Side-chain changes in a nanobody facing a helical, mixed-charge surface of a TauD/TfdA-like domain

A binder for this site must satisfy two kinds of chemistry at once. The surface is largely helical and carries acidic and basic side chains close together, so a charge that suits one neighbour may sit badly beside another. Between the charges lie aliphatic and aromatic patches that offer burial but no polar partner, and nearby loops rich in glycine and proline present backbone as much as side chain. The target is the TauD/TfdA-like domain-containing protein from leotiomyceta, and the binder is a nanobody. Every structure and every binding outcome described here is computed; none has been measured.

Target sequence: MSSLLTQIRTHGFCFIDAMPATPEATESLLKSIGPIRETHYGGFYDFTSDLSLKDTAYTSEALEPHTDNTYFTEPAGLQALHMLSHTEGTGGESSLVDGFNAATQLYVEDRDAYIVLAEMGVYAHASGNEGISIQPSHAFPTLNHDPEGGYLTQVRWNNADRAGIAADLKDVERWYDAAAKFDAILNDPKNVYWFRLQPGCMVIFDNWRVLHGRASFTGKRRMCGGYIPRDDFISKYRSVALEKEDVAFSTVTG
Starting nanobody sequence: QVQLVESGGGLAKPGGSLRLSCVATGTNFSIRVGGWYRQAPGKDRELVAEIFASGLIFYADSVKGRFTISRDDAKNAVYLQMSDLKSEDTAVYYCNIYVRIYSGDRFSLLDYWGQGTRVTVSS

Predicted structure:
Amino acid sequence: MSSLLTQIRTHGFCFIDAMPATPEATESLLKSIGPIRETHYGGFYDFTSDLSLKDTAYTSEALEPHTDNTYFTEPAGLQALHMLSHTEGTGGESSLVDGFNAATQLYVEDRDAYIVLAEMGVYAHASGNEGISIQPSHAFPTLNHDPEGGYLTQVRWNNADRAGIAADLKDVERWYDAAAKFDAILNDPKNVYWFRLQPGCMVIFDNWRVLHGRASFTGKRRMCGGYIPRDDFISKYRSVALEKEDVAFSTVTG
Amino acid sequence: QVQLVESGGGLAKPGGSLRLSCVATGTNFSIRVGGWYRQAPGKDRELVAEIFASGLIFYADSVKGRFTISRDDAKNAVYLQMSDLKSEDTAVYYCNIYVRIYSGDRFSLLDYWGQGTRVTVSS
């Protein structure tokens, strides 16, 4: 536990190898960190996409780098993914991008763009199939900083969930210009770590730091996983990875 | 609607100190980012230091360890404490700030530049 959470805090993600390729083992491991978050999509998920019966160029579309849950005031702290099987098809490679490193690169390349993404709020939404509408308590900037320590704490980036920009109409173009520069950095092959999930290997990543994506795929692909709330993740990390004295100090400083 | 007043420049000896001040005045605004740029004769304008409302700070390598940027939100001021001054620090120093200006339920993010204050370091 300590090693797992330390790797996630240090690098933004961790792989867990040599585990049973079952939903039960995956759920049990995730629950050992903290309570699995319940959303309008449920809690722990286990689903199969079946594209093997399509004779045409039907594929599951690639997912560009993004963070999940931007339509909540608190996006999930951790996301876990375990591919239980992929048969009768190809593709579906996963990608990770370090959003904090990408933000640093943006600052170096275009300071104004960084400031725009740090200071202009973005609305988000999700609409359920059954009349469910979810939106956060207010607009959030793409790049969020600790109000006392000043360091970057969260990246919110999801083009599918964006509803609007919290600015005068004259400033909206400025936001989209900055967003295009950040998007280019997130999609730069130098910044993208590609890997293939395997049965018995789970990935867990910090959803406030790391953007994730996926290549298009065909065939039958069974995935399971879930989310851990941010505060549950951080509290568990402090309790198992830090000395008792350091835990007391960290709760005073953050 | 926001106006900047820069002060604290002038003549200093090598190894000396100066404190630059940039005070913003106006209504219904907050400073989000404050910074100092400098331009030596015949050179491009360069970022010296900046500080975000969050407390995030950046320094140019050439001034790191010698200069300290700070802000006072109650006074709407941004400061640059310059210590161990060198002849290569001779330049016109410009304050640059980003502000939120509120109008009803909306805000604009605008940036403003000061007129510049000259710093000369010579024996």

Residues are numbered sequentially along each chain as shown. In the starting model, the nanobody's CDR1 places R32 against the target's E119, with a salt bridge, and V33 against I115. In CDR2, E50 pairs with R111 and hydrogen-bonds to Y107, F52 lies on Y114 and I115, and S54, L56 and F58 reach H145, G150 and Y107. CDR3 supplies N96, Y98, R100, S108, L109 and D111, which meet R111, the 112–120 stretch and the 168–174 helix. This is the first working design.

The first variant, R32→K + S54→T, is expected to weaken the complex with the target. In the working design, R32 in CDR1 both touches and salt-bridges the target's E119, while S54 in CDR2 rests on H145 and shares a backbone hydrogen bond with G150. K32 stays against E119 without the salt bridge, and T54 keeps H145 but not the G150 bond. The binder's R100 also loses its salt bridge with E119, though L109 gains a backbone hydrogen bond to D171. Weaker pairing with E119 is a plausible reason. The working design is unchanged.

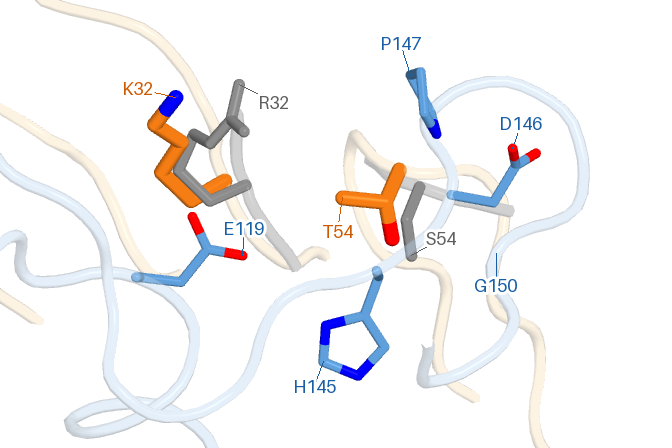
R32→K and S54→T near the target's E119, H145, D146, P147 and G150, with the old side chains in gray, the new ones in orange and the target's residues in blue. Throughout, dashed lines are the polar contacts of just the one model drawn; the description keeps to bonds found in a majority of the models.

For S54→R + Y98→T, the predicted affinity trails that of the working design by a wide margin. S54 has the H145 and G150 contacts just described; Y98, in CDR3, hydrogen-bonds to the target's D112 and lies on I115. The model finds no dependable placement for the altered binder, so no new contacts can be read. Threonine is smaller than tyrosine and lacks its ring, which may cost cover over I115, but the bulky, charged R54 could be equally responsible. Neither change is kept.

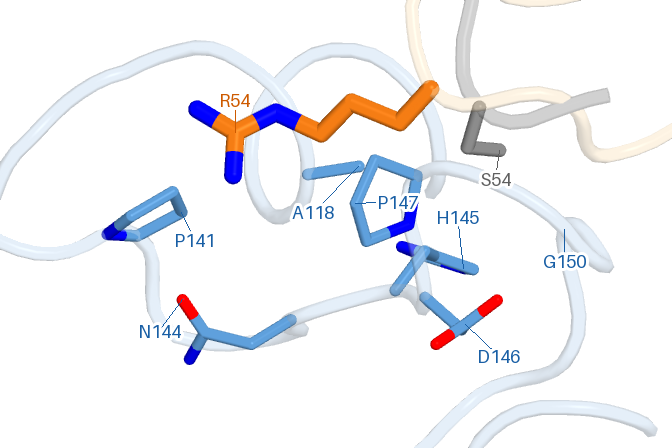
S54→R near the target's A118, P141, N144, H145, D146, P147 and G150.

R32→P + S54→Y is worth a look, because it is predicted to impair binding to the target severely. Y54 gains ground locally: it touches H145, P147 and G150 and retains the backbone bond with G150. P32 still touches E119 but, being uncharged, cannot form the salt bridge. Elsewhere in the binder, S108 loses its hydrogen bond to D171, L109 its packing on E119, and D111 its salt bridge with R174. The lost polar contacts probably outweigh what the tyrosine gains. The working design stands.

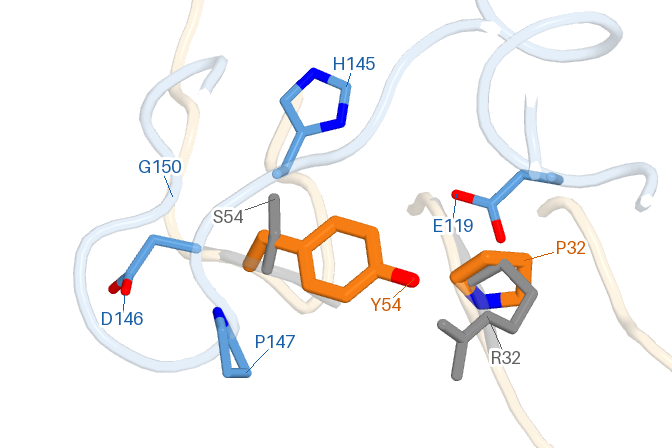
R32→P and S54→Y near the target's E119, H145, D146, P147 and G150.

S54→A + F107→W is expected to leave the complex with the target about unchanged. A54 makes only slight contact with the loop from H145 to G150, and the serine's backbone bond is gone. In CDR3, F107 has only marginal contacts around E119, M120 and the 166–171 region, whereas W107 lies firmly on M120. The larger aromatic surface may offset the loss at position 54, though the pair does not separate the two effects. Neither change is carried forward.

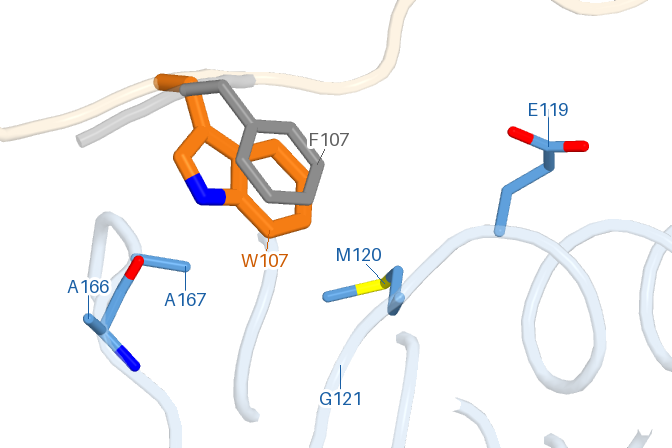
F107→W near the target's E119, M120, G121, A166 and A167.

The affinity predicted for F58→L + N96→Q roughly equals that of the working design. F58, in CDR2, rests on the target's Y107, and L58 does the same. N96, in CDR3, hydrogen-bonds to R111, and so does Q96. Both substitutions preserve the character of the original contact, which fits the flat result. The working design remains as it was.

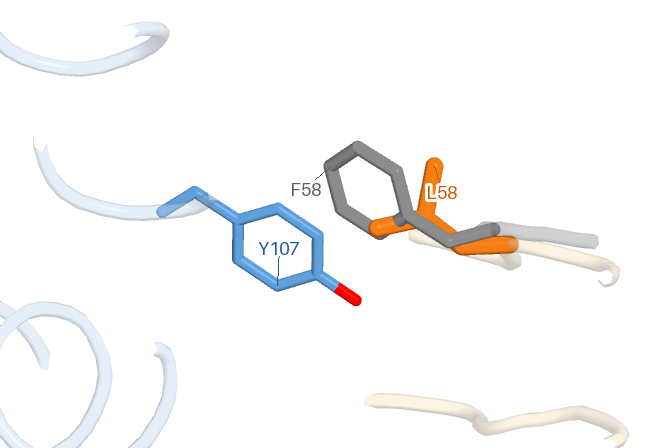
F58→L near the target's Y107.

S54→V + Y98→W is worth a look, because it is predicted to improve binding to the target. V54 remains on H145 but lacks the backbone bond with G150. W98 gives up the tyrosine's hydrogen bond to D112 and spreads over D112, I115, V116 and R174. L109 also gains a backbone hydrogen bond to D171. The broader aromatic contact of W98 is a reasonable explanation, but the valine's share is not isolated. Both changes enter the working design.

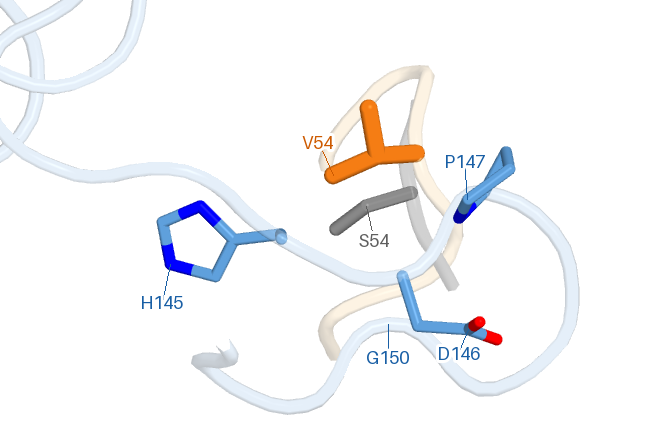
S54→V near the target's H145, D146, P147 and G150.

L56→I + L110→V is expected to weaken the complex with the target. L56, in CDR2, sits on the target's G150; I56 keeps that contact and adds H145. In CDR3, position 110 has only a marginal contact with R174 before and after. The listed contacts therefore do not explain the decline. V54 and W98 stay, while L56 and L110 are retained.

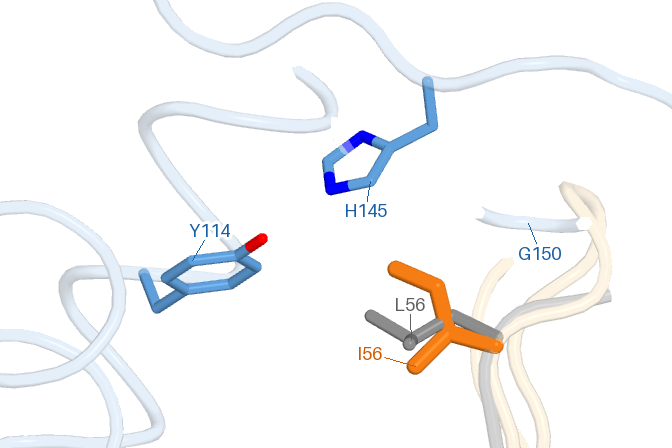
L56→I near the target's Y114, H145 and G150.

With E50→L + V54→L, the predicted affinity trails far behind that of the working design. E50, in CDR2, hydrogen-bonds to the target's Y107 and salt-bridges R111; V54 touches H145. No dependable pose emerges for the double change. Leucine cannot pair with the charge on R111, a likely part of the problem, but V54→L is untested on its own. The working design keeps E50 and V54.

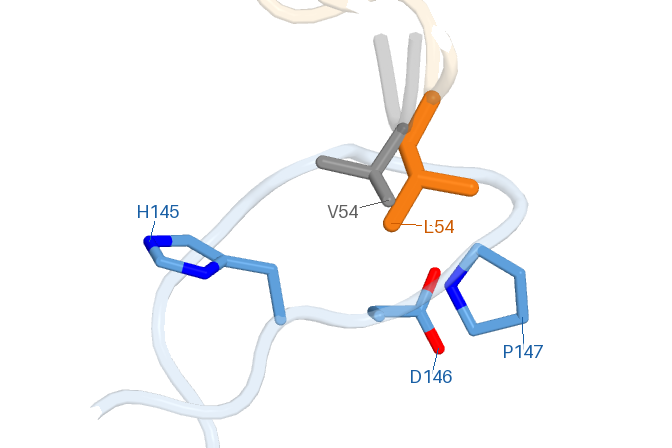
V54→L near the target's H145, D146 and P147.

L56→Q + R106→Y is worth a look, because it is predicted to impair binding to the target badly. Q56 stays on G150 and even gains a hydrogen bond to H145. In CDR3, R106 only grazes A167, and Y106 only grazes D168. Nothing in these contacts accounts for so large a loss; the cost of burying a polar glutamine is one possibility. Neither change is adopted.

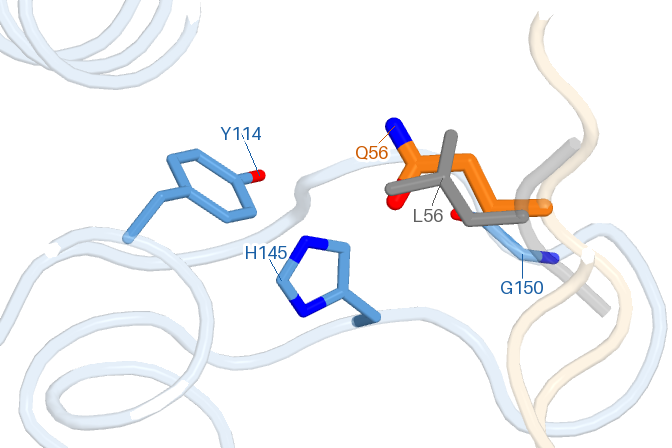
L56→Q near the target's Y114, H145 and G150.

F52→T + D111→S is expected to weaken the complex with the target greatly. F52, in CDR2, covers Y114 and I115, and D111, in CDR3, salt-bridges R174. The model gives no reliable pose with T52 and S111. Threonine offers much less nonpolar surface than phenylalanine, and serine carries no charge for R174, so either loss could contribute. The working design is unchanged.

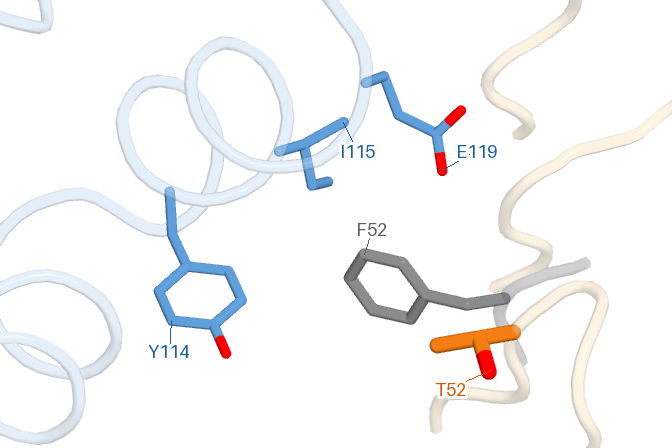
F52→T near the target's Y114, I115 and E119.

For F52→W + S108→R, the predicted affinity exceeds that of the working design. W52 keeps Y114 and I115 and extends to A118. In CDR3, S108 hydrogen-bonds to D168; R108 instead lies on D168 and K170 and salt-bridges D171. There are costs: R108 sits near the like charge of K170, and D111 loses its salt bridge with R174. Added aromatic surface and the new acidic pairing plausibly outweigh them, in proportions the pair cannot settle. Both changes join the working design.

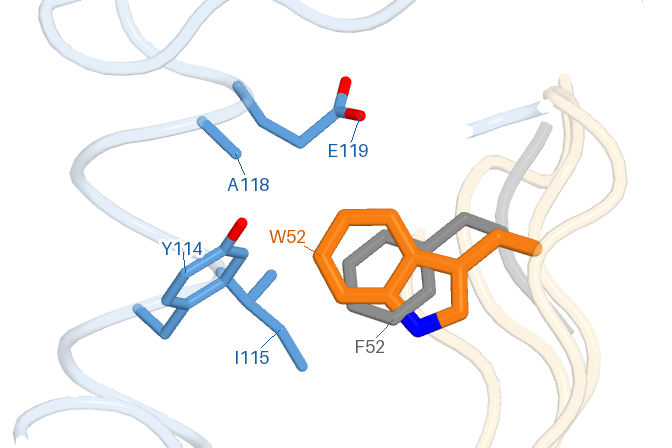
F52→W near the target's Y114, I115, A118 and E119.

V54→S + L109→P is worth a look, because it is predicted to impair binding to the target severely. In the current model, V54 touches P147 and G150 and shares a backbone hydrogen bond with G150. L109, in CDR3, covers E119 and M120, and its backbone hydrogen-bonds to D171 and R174. The variant yields no dependable pose. Proline restricts the backbone and may disturb those bonds, although the return to serine at position 54 is also in play. V54 and L109 remain.

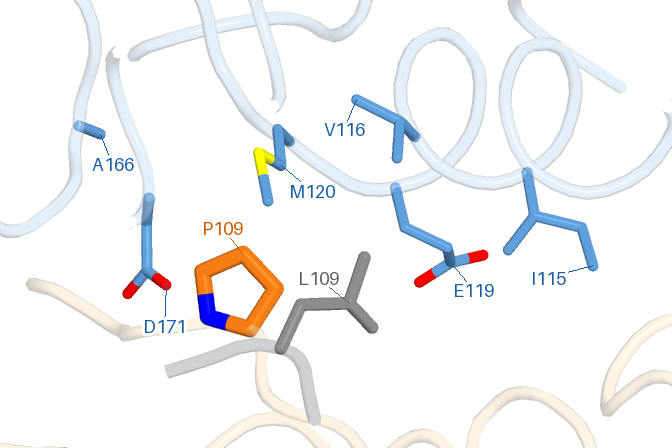
L109→P near the target's I115, V116, E119, M120, A166 and D171.

E50→D + F58→L is expected to strengthen the complex with the target. D50 keeps the hydrogen bond to Y107 and the salt bridge with R111, though it no longer packs on Y107. L58 rests on Y107, where F58 had come to make only slight contact. W52 gains both packing and a hydrogen bond at Y107, while R108 now lies near the like charge of R174. The shorter acid, still charged, may let the neighbouring side chains share Y107 better. Both changes are carried forward.

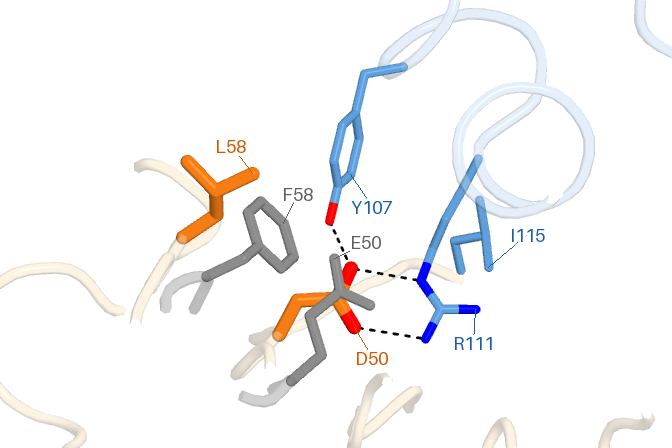
E50→D and F58→L near the target's Y107, R111 and I115.

For D50→G + R106→Q, the predicted affinity trails that of the working design by a wide margin. G50 barely meets R111, and the hydrogen bond to Y107 and the salt bridge are gone. The binder's Y37 no longer packs on R111, and W52 loses its hydrogen bond to Y107 and its contact with A118. Position 106 has no steady target contact in either form. Loss of the acid is thus the likelier cause, though the two changes were not separated. D50 and R106 stay.

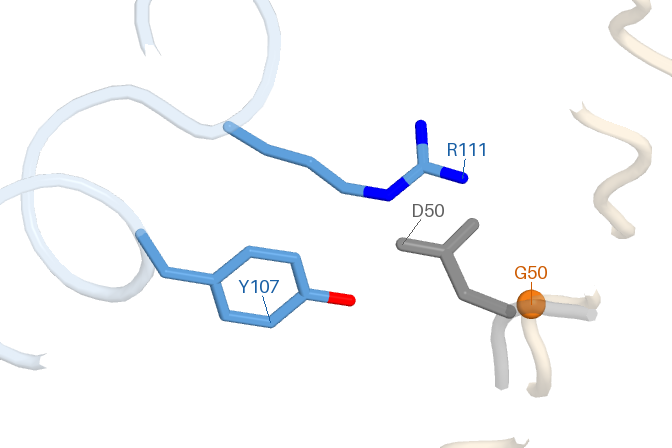
D50→G near the target's Y107 and R111.

The best design overall is therefore the one carrying S54→V, Y98→W, F52→W, S108→R, E50→D and F58→L, and it is predicted to bind far better than the starting nanobody.

Final nanobody sequence: QVQLVESGGGLAKPGGSLRLSCVATGTNFSIRVGGWYRQAPGKDRELVADIWAVGLILYADSVKGRFTISRDDAKNAVYLQMSDLKSEDTAVYYCNIWVRIYSGDRFRLLDYWGQGTRVTVSS

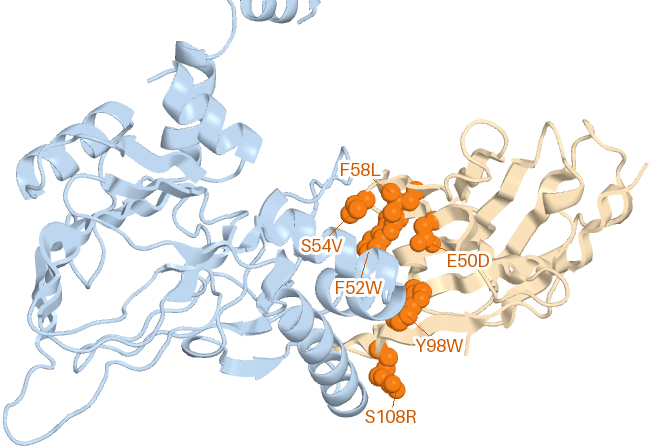
The whole final complex, with the target in pale blue, the binder in pale orange and the side chains that differ from the start as orange spheres.

Taken together, the predictions favor a binder that meets this target's charges with opposite charges and covers the surface between them with broad nonpolar side chains. At position 50 they favor a short acid facing R111 and Y107; both variants without an acid there fare far worse, each alongside a second change. Positions 52 and 98 appear to want large aromatics, with tryptophan in the better variants and threonine in much poorer ones. Arginine at 32 is the safest choice opposite E119, and arginine at 108 can pair with D171 despite nearby K170 and R174. Leucine suits 56, where isoleucine and glutamine both accompany losses that the contacts do not explain, and it serves at 58 against Y107. Position 54 accepts a small side chain, with valine in the best design, but its own effect is never isolated. At 109, leucine is worth keeping and proline is best avoided. Most of these lessons rest on paired changes, so they are guides for the next design rather than settled rules.